Swapping nanobody residues against a DUF3293 protein

The binder covers a mostly helical surface of a DUF3293 domain-containing protein from Veronia nyctiphanis, where aromatic side chains lie among small and acidic ones. All structures and outcomes here come from computation, and none has been measured in a laboratory.

Target sequence: MNFLFCHYFKYGMENEVMPESSILWKHYQTPCFDVPTSIDFSSFGIITASNPESIAHTDAQNNERNAQLEHYISECGWEYVSLTAGSPDMLWQESSFAVKANRSDLFAVSETWQQNAFYWVNNKNLILVPVLLAPHFQPVNLGHFDNRLTF

Starting nanobody (VHH): QVQLQESGGGLVQPGGSLRLSCAASGRFFGLFAMGWFRQAPGKGREFVASITYNGGSTDYTDSVKGRFTISRDNAKNTMYLQMNNLKPEDTATYYCARGGPTTLDRDLESYRHWGQGTQVTVSS

The two are predicted to dock like this:
Amino acid sequence: MNFLFCHYFKYGMENEVMPESSILWKHYQTPCFDVPTSIDFSSFGIITASNPESIAHTDAQNNERNAQLEHYISECGWEYVSLTAGSPDMLWQESSFAVKANRSDLFAVSETWQQNAFYWVNNKNLILVPVLLAPHFQPVNLGHFDNRLTF
Amino acid sequence: QVQLQESGGGLVQPGGSLRLSCAASGRFFGLFAMGWFRQAPGKGREFVASITYNGGSTDYTDSVKGRFTISRDNAKNTMYLQMNNLKPEDTATYYCARGGPTTLDRDLESYRHWGQGTQVTVSS
Repeated sequence: MNFLFCHYFKYGMENEVMPESSILWKHYQTPCFDVPTSIDFSSFGIITASNPESIAHTDAQNNERNAQLEHYISECGWEYVSLTAGSPDMLWQESSFAVKANRSDLFAVSETWQQNAFYWVNNKNLILVPVLLAPHFQPVNLGHFDNRLTF
Repeated sequence: QVQLQESGGGLVQPGGSLRLSCAASGRFFGLFAMGWFRQAPGKGREFVASITYNGGSTDYTDSVKGRFTISRDNAKNTMYLQMNNLKPEDTATYYCARGGPTTLDRDLESYRHWGQGTQVTVSS
């Protein structure tokens, strides 16, 4: 069910790490990105503070969490670009950041903001990286990043 | 803006011990790696030790391994350097530094924020 994730996410039914984590993992493999400006980095991660553990939060809560994450990125001195990540139909979407930092740092940041996973891009190769969902899942190569851009 | 304040320096005899502290102001202390560097008179600033944001990994320069221990208490926004069996060549100004969450890099350019330093003198 392609929209089952959005339904569970919206009602918080996906807050357990059980069979539902496999449904989340499958949905994470079909991201789309709305990137208002070009990303000039050859290596970067796409991270968010939105909806920790995939538990739905209000827009106000997510805005505050992402403001804190943005402040932290700035304090680290990392170059970044704002973008929106979402499902192919964009019924699920989260404000996110493309951040020029190493993968281990972005893993630690994503873990601290209680994220199930994040995306890593290296020379246009898009990788889904588990964070809280590790060790249940391994990183997955999702192919070329440009194929996930929305218009 | 973060401020880092070192303390615990002083004069000690060879073989003695000191414990340095680095108190951090500002937010997110538990999200940053921390490091200790030192600078002897007339020399460049050199790496001593580093610790990741959660304390899960540490690194030490060879000359201090087994004698110095880096640690942190994230609840107190404080990093420490326990220095045992001190030698005259450990005499320097010791600086704390803050990097990204997993920065164990020995390069000064990996650390964006620095304290003002505390003097350690090892002399008979």

Numbering runs sequentially along each chain, without an antibody scheme. Each round makes swaps in the template, the best design so far, and is judged against it. CDR1, CDR2 and CDR3 are the nanobody's binding loops.

1. In the binder's CDR2, Tyr53 rests on target Ala108 and hydrogen-bonds to Glu111. Would Tyr53→Trp hurt binding? Result: Yes, it is predicted to hurt badly. No reliable binding arrangement emerges, perhaps because tryptophan's double ring does not fit where tyrosine sits.

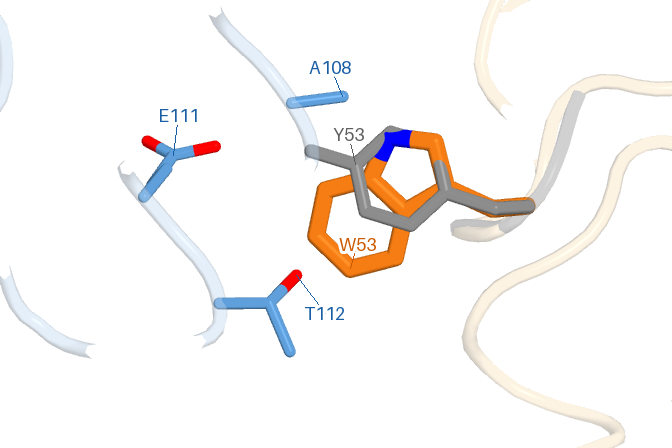
Tyr53→Trp overlaid on the template's pose, with the old side chain gray, the new one orange, and target Ala108, Glu111 and Thr112 blue. In every panel, a dashed line is a polar contact in that particular model; the discussion ignores those that don't recur across predictions.

2. In CDR1, Arg27 grazes target Gln68, His71 and Glu75, and Phe32 lies against Tyr72 and Cys76; CDR3's Gly100 skims target Asp105. Is Arg27→Asn + Phe32→Val + Gly100→Pro harmful or helpful? Result: Very harmful, by prediction. The binder cannot be placed with confidence. Losing the ring or stiffening CDR3 could be responsible, but no swap is isolated.

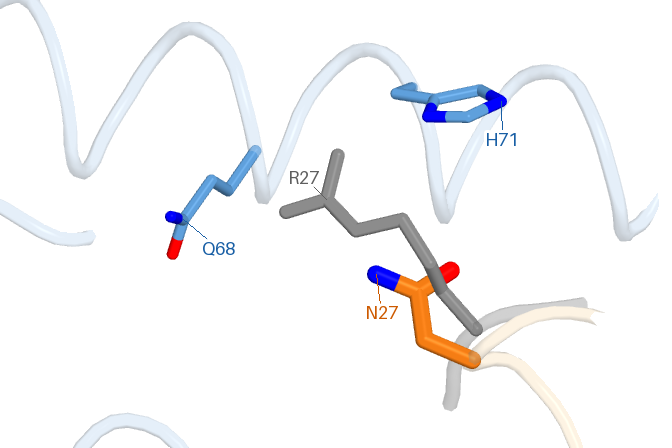
Arg27→Asn overlaid on the template's pose, beside target Gln68 and His71.

3. In CDR3, Thr102 hydrogen-bonds to target Ser104 and Asp105, Arg106 has no lasting contact, and Arg112 leans on target Cys76 and Gly77. Is it true that Thr102→Asn + Arg106→His + Arg112→Ala binds more poorly than the template? Result: No, it is predicted to bind more strongly, and it becomes the template. Binder Asn102 bonds to the backbone of Ser104 and keeps its own backbone bond to Asp105, while Ala112 makes only glancing contact. Target Glu75 gains packing from binder Phe32 and a bond to its backbone from binder His113. Binder Phe28 loses its packing with Gln68 and His71, and Tyr53 its bond to Glu111. The binder may settle better around Glu75, though the credit belongs to the whole set.

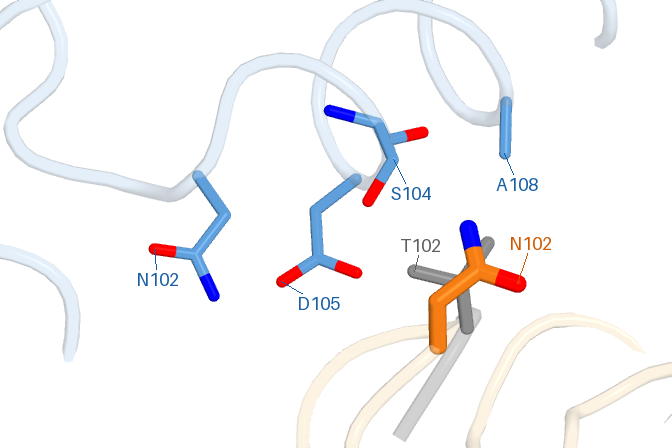
Binder Thr102→Asn with the target's own Asn102, Ser104, Asp105 and Ala108.

4. In CDR3, Pro101 nestles among target Tyr72, Trp78, Asp105 and Ala108, Asn102 bonds to Ser104 and Asp105, and binder His113 holds Glu75. Would Pro101→Ser + Asn102→Arg + His113→Pro make a stronger or weaker candidate? Result: Much weaker, the modelling suggests. It finds no dependable complex, plausibly because several CDR3 anchors change at once.

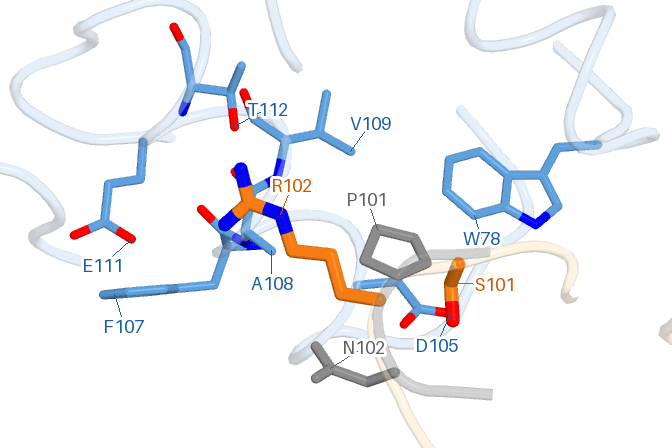
Pro101→Ser and Asn102→Arg overlaid on the template's pose, near target Trp78, Asp105, Ala108 and Glu111.

5. CDR1's Ala33 has no lasting target contact, while CDR3's Arg98 forms a salt bridge with target Glu75. Does Ala33→Gly + Arg98→Ser make the binder stick better? Result: Yes, predicted binding improves, and both swaps join the template. Neither new residue keeps contact with the target. Instead, binder Val2 meets Glu75 through packing and a backbone hydrogen bond, and Phe28 regains target His71. Removing the long arginine may let the binder's N-terminus approach Glu75, although the glycine could also contribute.

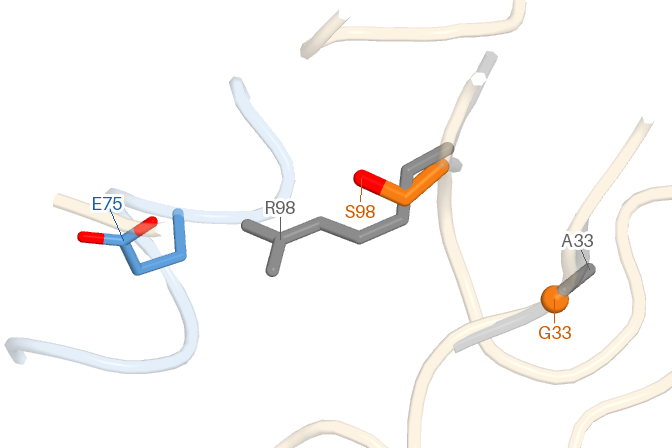
Arg98→Ser and Ala33→Gly with target Glu75.

6. CDR1's Leu31 sits against target Tyr72, Thr112 and Trp113, and its backbone bonds to Tyr72. Is binding lower or higher after Leu31→Trp? Result: Far lower, as computed. The binder's position becomes uncertain, probably because tryptophan is too bulky for a space lined by the target's own rings.

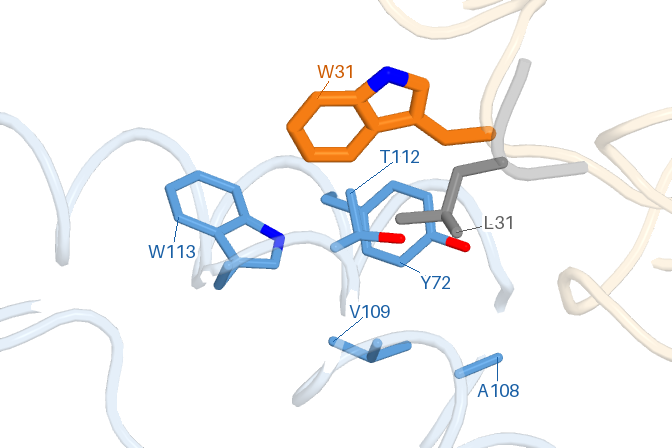
Leu31→Trp among target Tyr72, Ala108, Val109, Thr112 and Trp113.

7. CDR1's Phe28 presses against target His71, Tyr72 and Trp113. In CDR3, Ser98 has no regular partner and Asn102 bonds to target Ser104 and Asp105. Would Phe28→Leu + Ser98→Arg + Asn102→Thr hurt binding? Result: Yes, a large loss is predicted. Arg98 restores the salt bridge to Glu75 and Thr102 bonds to Ser104 and Asp105, but Leu28 only brushes Tyr72. Binder Val2 lets go of Glu75, and Ala112 loses its packing with target Cys76. The salt bridge apparently cannot make up for the lost aromatic and N-terminal contacts.

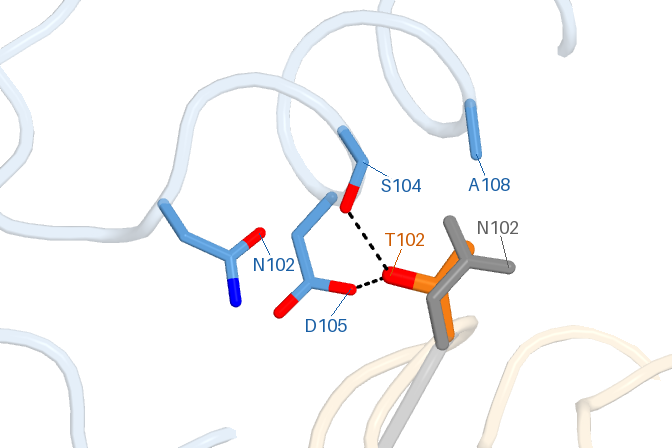
Binder Asn102→Thr with target Asn102, Ser104, Asp105 and Ala108.

8. CDR1's Phe32 lies against target Tyr72, Glu75 and Cys76. Is Phe32→Tyr harmful or helpful to the complex? Result: Harmful, according to the prediction. Tyrosine keeps the packing with Tyr72 and Cys76 and hydrogen-bonds to Glu75. A new bond need not be a net gain: stripping water from a hydroxyl and a carboxylate may cost more than their pairing returns.

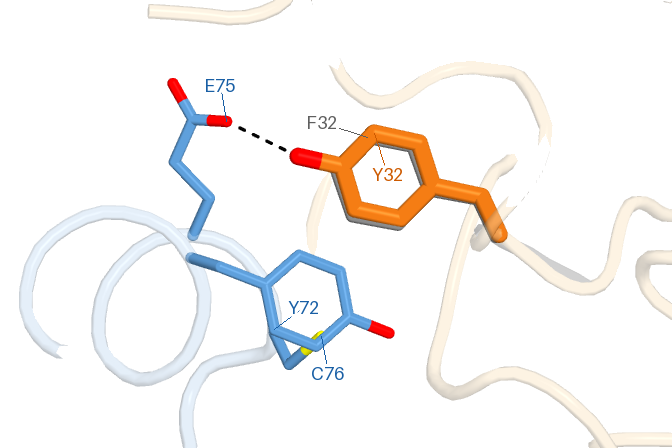
Phe32→Tyr beside target Tyr72, Glu75 and Cys76.

9. CDR1's Leu31 contacts target Tyr72, Thr112 and Trp113, while CDR3's Gly100 skims Tyr72, Cys76, Trp78 and Asp105. Is it true that Leu31→Asn + Gly100→Asn binds more poorly? Result: Yes, it is expected to bind far more poorly. No convincing complex appears. An amide probably suits leucine's greasy site badly, and asparagine may be crowded at position 100, but the effects cannot be separated.

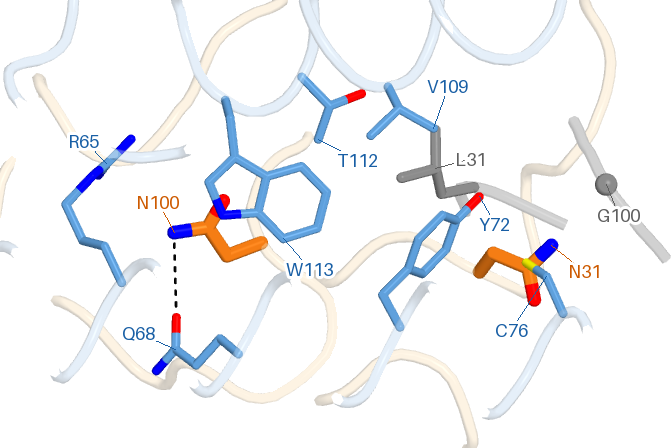
Leu31→Asn and Gly100→Asn with target residues including Tyr72, Cys76, Thr112 and Trp113.

10. CDR2's Tyr53 now simply rests on target Ala108. Does Tyr53→Ile make the binder stick better? Result: No, modelled binding is much worse. The binder has no well-defined placement. Since tryptophan also fails, hydrophobicity alone seems insufficient and tyrosine's shape may matter, though its modest contact does not explain so large a loss.

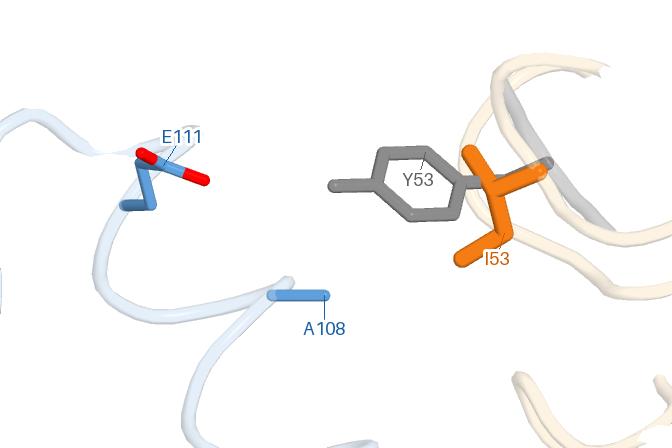
Tyr53→Ile overlaid on the template's pose, near target Ala108 and Glu111.

11. CDR1's Phe28 meets target His71, Tyr72 and Trp113, and CDR3's Gly99 just reaches target Cys76. Would Phe28→Ile + Gly99→Leu be a stronger or weaker candidate? Result: Far weaker, by prediction. No trustworthy arrangement is found. Isoleucine may match the aromatic cluster poorly, or leucine may distort CDR3 where glycine allows a tight fit.

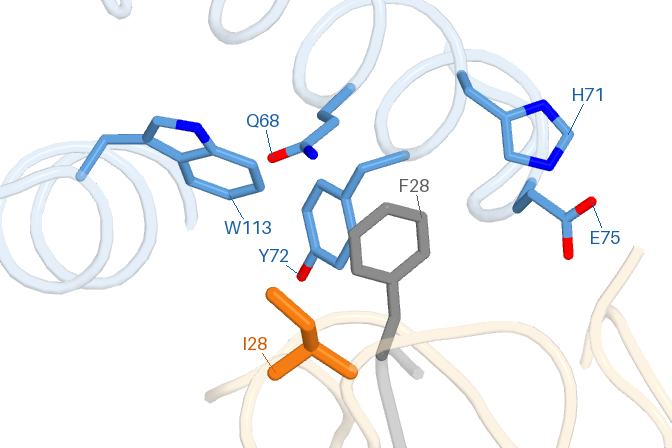
Phe28→Ile among target Gln68, His71, Tyr72, Glu75 and Trp113.

12. In CDR3, Asn102 bonds to target Ser104 and Asp105, and Ala112 sits on target Cys76. Is binding lower or higher after Asn102→Thr + Ala112→Arg? Result: Neither; computed binding is essentially the same, and the template stays. Thr102 bonds to the same residues, Arg112 covers Cys76 and Gly77, and binder Val2 loses its packing with Glu75. These swaps undo part of round 3, yet here the two pairs seem to offer equivalent contacts.

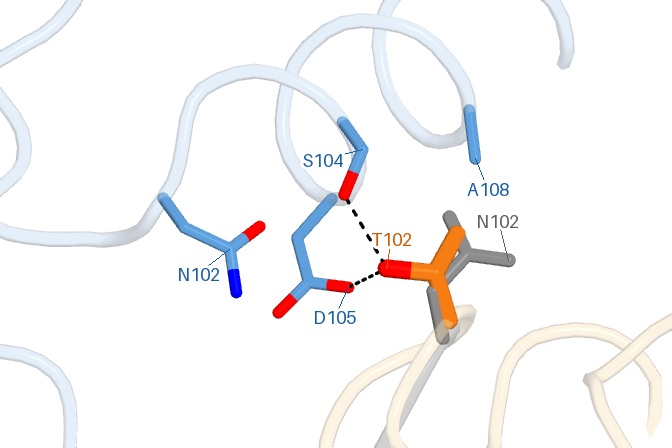
Binder Asn102→Thr beside target Asn102, Ser104, Asp105 and Ala108.

13. In CDR3, Gly100 lightly touches target Tyr72, Cys76, Trp78 and Asp105, while binder Leu104 has no persistent contact. Would Gly100→Ser + Leu104→Val hurt binding? Result: No, little effect is predicted, and the template is unchanged. Ser100 lies against Trp78 and hydrogen-bonds to it. Binder Leu31 gains target Ala108 and Asn102 adds a bond to Asp105, but Val2 and Ala112 lose their packing with Glu75 and Cys76, respectively. A small side chain seems to fit, with gains and losses cancelling.

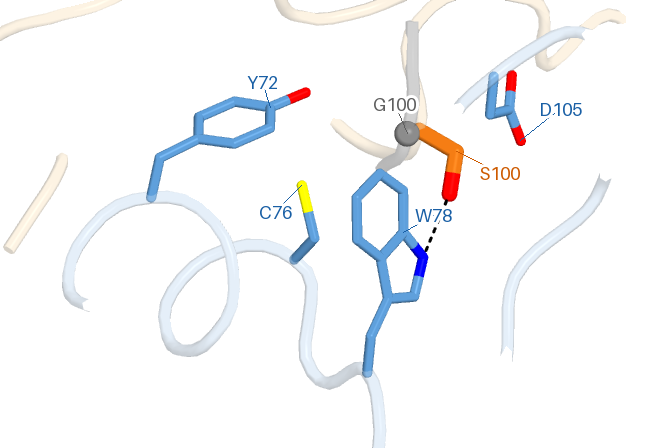
Gly100→Ser with target Tyr72, Cys76, Trp78 and Asp105.

14. CDR1's Arg27 now leans on target Gln68. Is Arg27→Gln harmful or helpful? Result: Helpful in the model, and the swap enters the template. Glutamine only brushes target Gln68 and His71, so contacts do not explain the gain. A shorter, neutral side chain may be easier to accommodate at this edge.

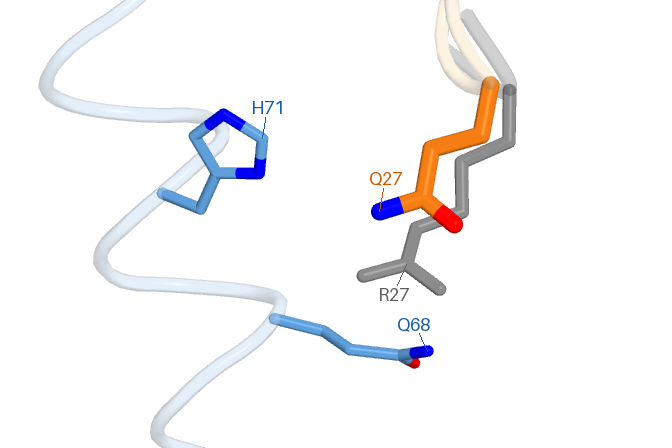
Arg27→Gln beside target Gln68 and His71.

15. CDR3's Asn102 bonds to the backbone of target Ser104 and, through its own backbone, to Asp105. Is it true that Asn102→Ser binds more poorly? Result: Yes, much more poorly, the prediction says. The complex is no longer modelled with confidence. Threonine is tolerated in round 12, so serine may be too small or mobile to hold this spot despite having a hydroxyl too.

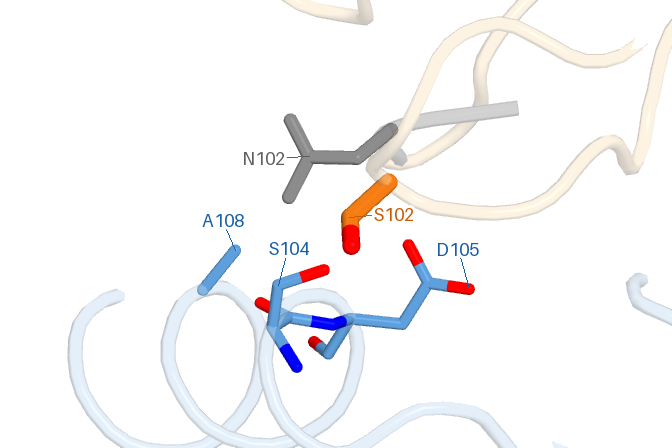
Asn102→Ser overlaid on the template's pose, near target Ser104, Asp105 and Ala108.

16. In CDR1, Phe28 contacts target His71, Tyr72 and Trp113, and Phe32 contacts Tyr72, Glu75 and Cys76; CDR3's Pro101 fits among target Tyr72, Trp78, Asp105 and Ala108. Would Phe28→Leu + Phe32→Tyr + Pro101→Ala be stronger or weaker? Result: Much weaker, as modelled. No clear binding mode remains. Phe32→Tyr is unfavorable alone in round 8, and trimming the other side chains around Tyr72 probably adds to the damage.

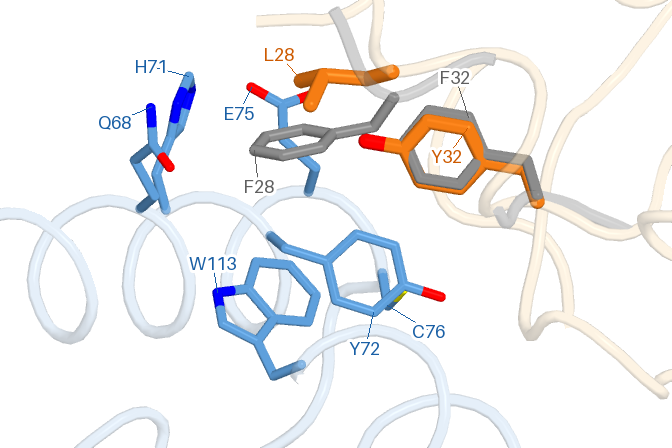
Phe28→Leu and Phe32→Tyr overlaid on the template's pose, near target His71, Tyr72, Glu75, Cys76 and Trp113.

17. CDR1's Phe28 and Leu31 share target Tyr72 and Trp113, while CDR3's Asn102 bonds to target Ser104 and Asp105. Does Phe28→Tyr + Leu31→Tyr + Asn102→Tyr make the binder stick better? Result: No, expected binding is far worse. The binder finds no secure position. Added bulk and hydroxyls may overfill close-fitting sites, though no single swap can be blamed.

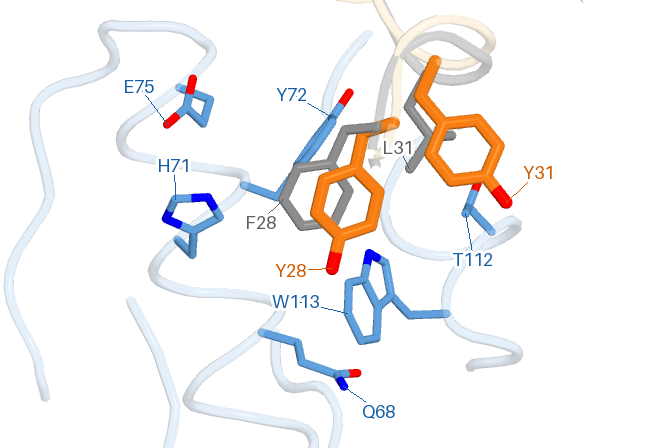
Phe28→Tyr and Leu31→Tyr with target residues including His71, Tyr72, Thr112 and Trp113.

18. CDR1's Gln27 grazes target Gln68 and His71. Is binding lower or higher after Gln27→Thr? Result: Lower, by prediction, so glutamine stays. Threonine makes no lasting target contact. Its short, branched side chain may lack the reach or alter the loop next to binder Phe28.

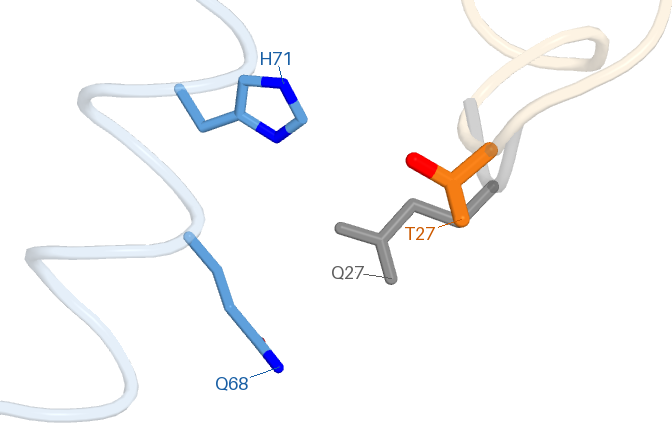
Gln27→Thr beside target Gln68 and His71.

The best design is the template from round 14, carrying Arg27→Gln + Ala33→Gly + Arg98→Ser + Thr102→Asn + Arg106→His + Arg112→Ala. It is predicted to bind far better than the start, with a confidently modelled interface.

Final sequence: QVQLQESGGGLVQPGGSLRLSCAASGQFFGLFGMGWFRQAPGKGREFVASITYNGGSTDYTDSVKGRFTISRDNAKNTMYLQMNNLKPEDTATYYCASGGPNTLDHDLESYAHWGQGTQVTVSS

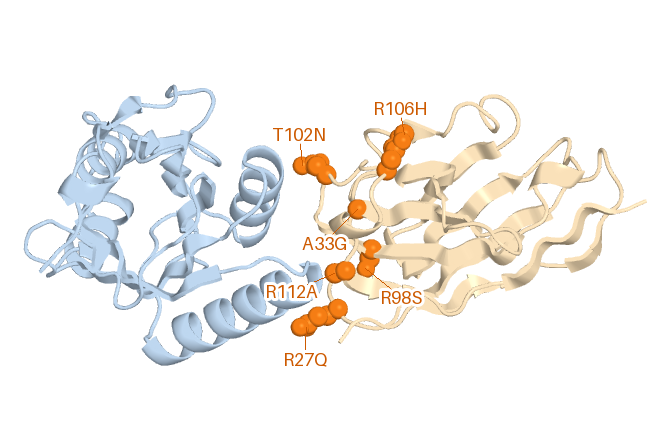
The whole final complex, with the target pale blue, the binder pale orange and side chains that differ from the start as orange spheres.

What does this target want from a binder? The predictions favor close hydrophobic packing around target Tyr72, supplied by binder Phe28, Leu31, Phe32 and Pro101, with binder Tyr53 on target Ala108. Single swaps support keeping Leu31, Phe32 and Tyr53; the case for Phe28 and Pro101 rests on contacts and combined swaps.

Around that core, they favor asparagine or threonine at binder position 102 for bonding to target Ser104 and Asp105, and glutamine over arginine or threonine at 27. They also favor Ser98 together with Gly33, an arrangement in which target Glu75 is held by binder His113 and the backbones of Gln1 and Val2 instead of a salt bridge. Alanine or arginine can serve at binder position 112, and glycine or serine at 100, in the combinations tried.

The predictions argue against tryptophan at binder positions 31 or 53, isoleucine at 53, an added hydroxyl at 32 and serine at 102. They also caution against judging a swap by a new hydrogen bond or salt bridge alone, since on this surface either can accompany weaker predicted binding.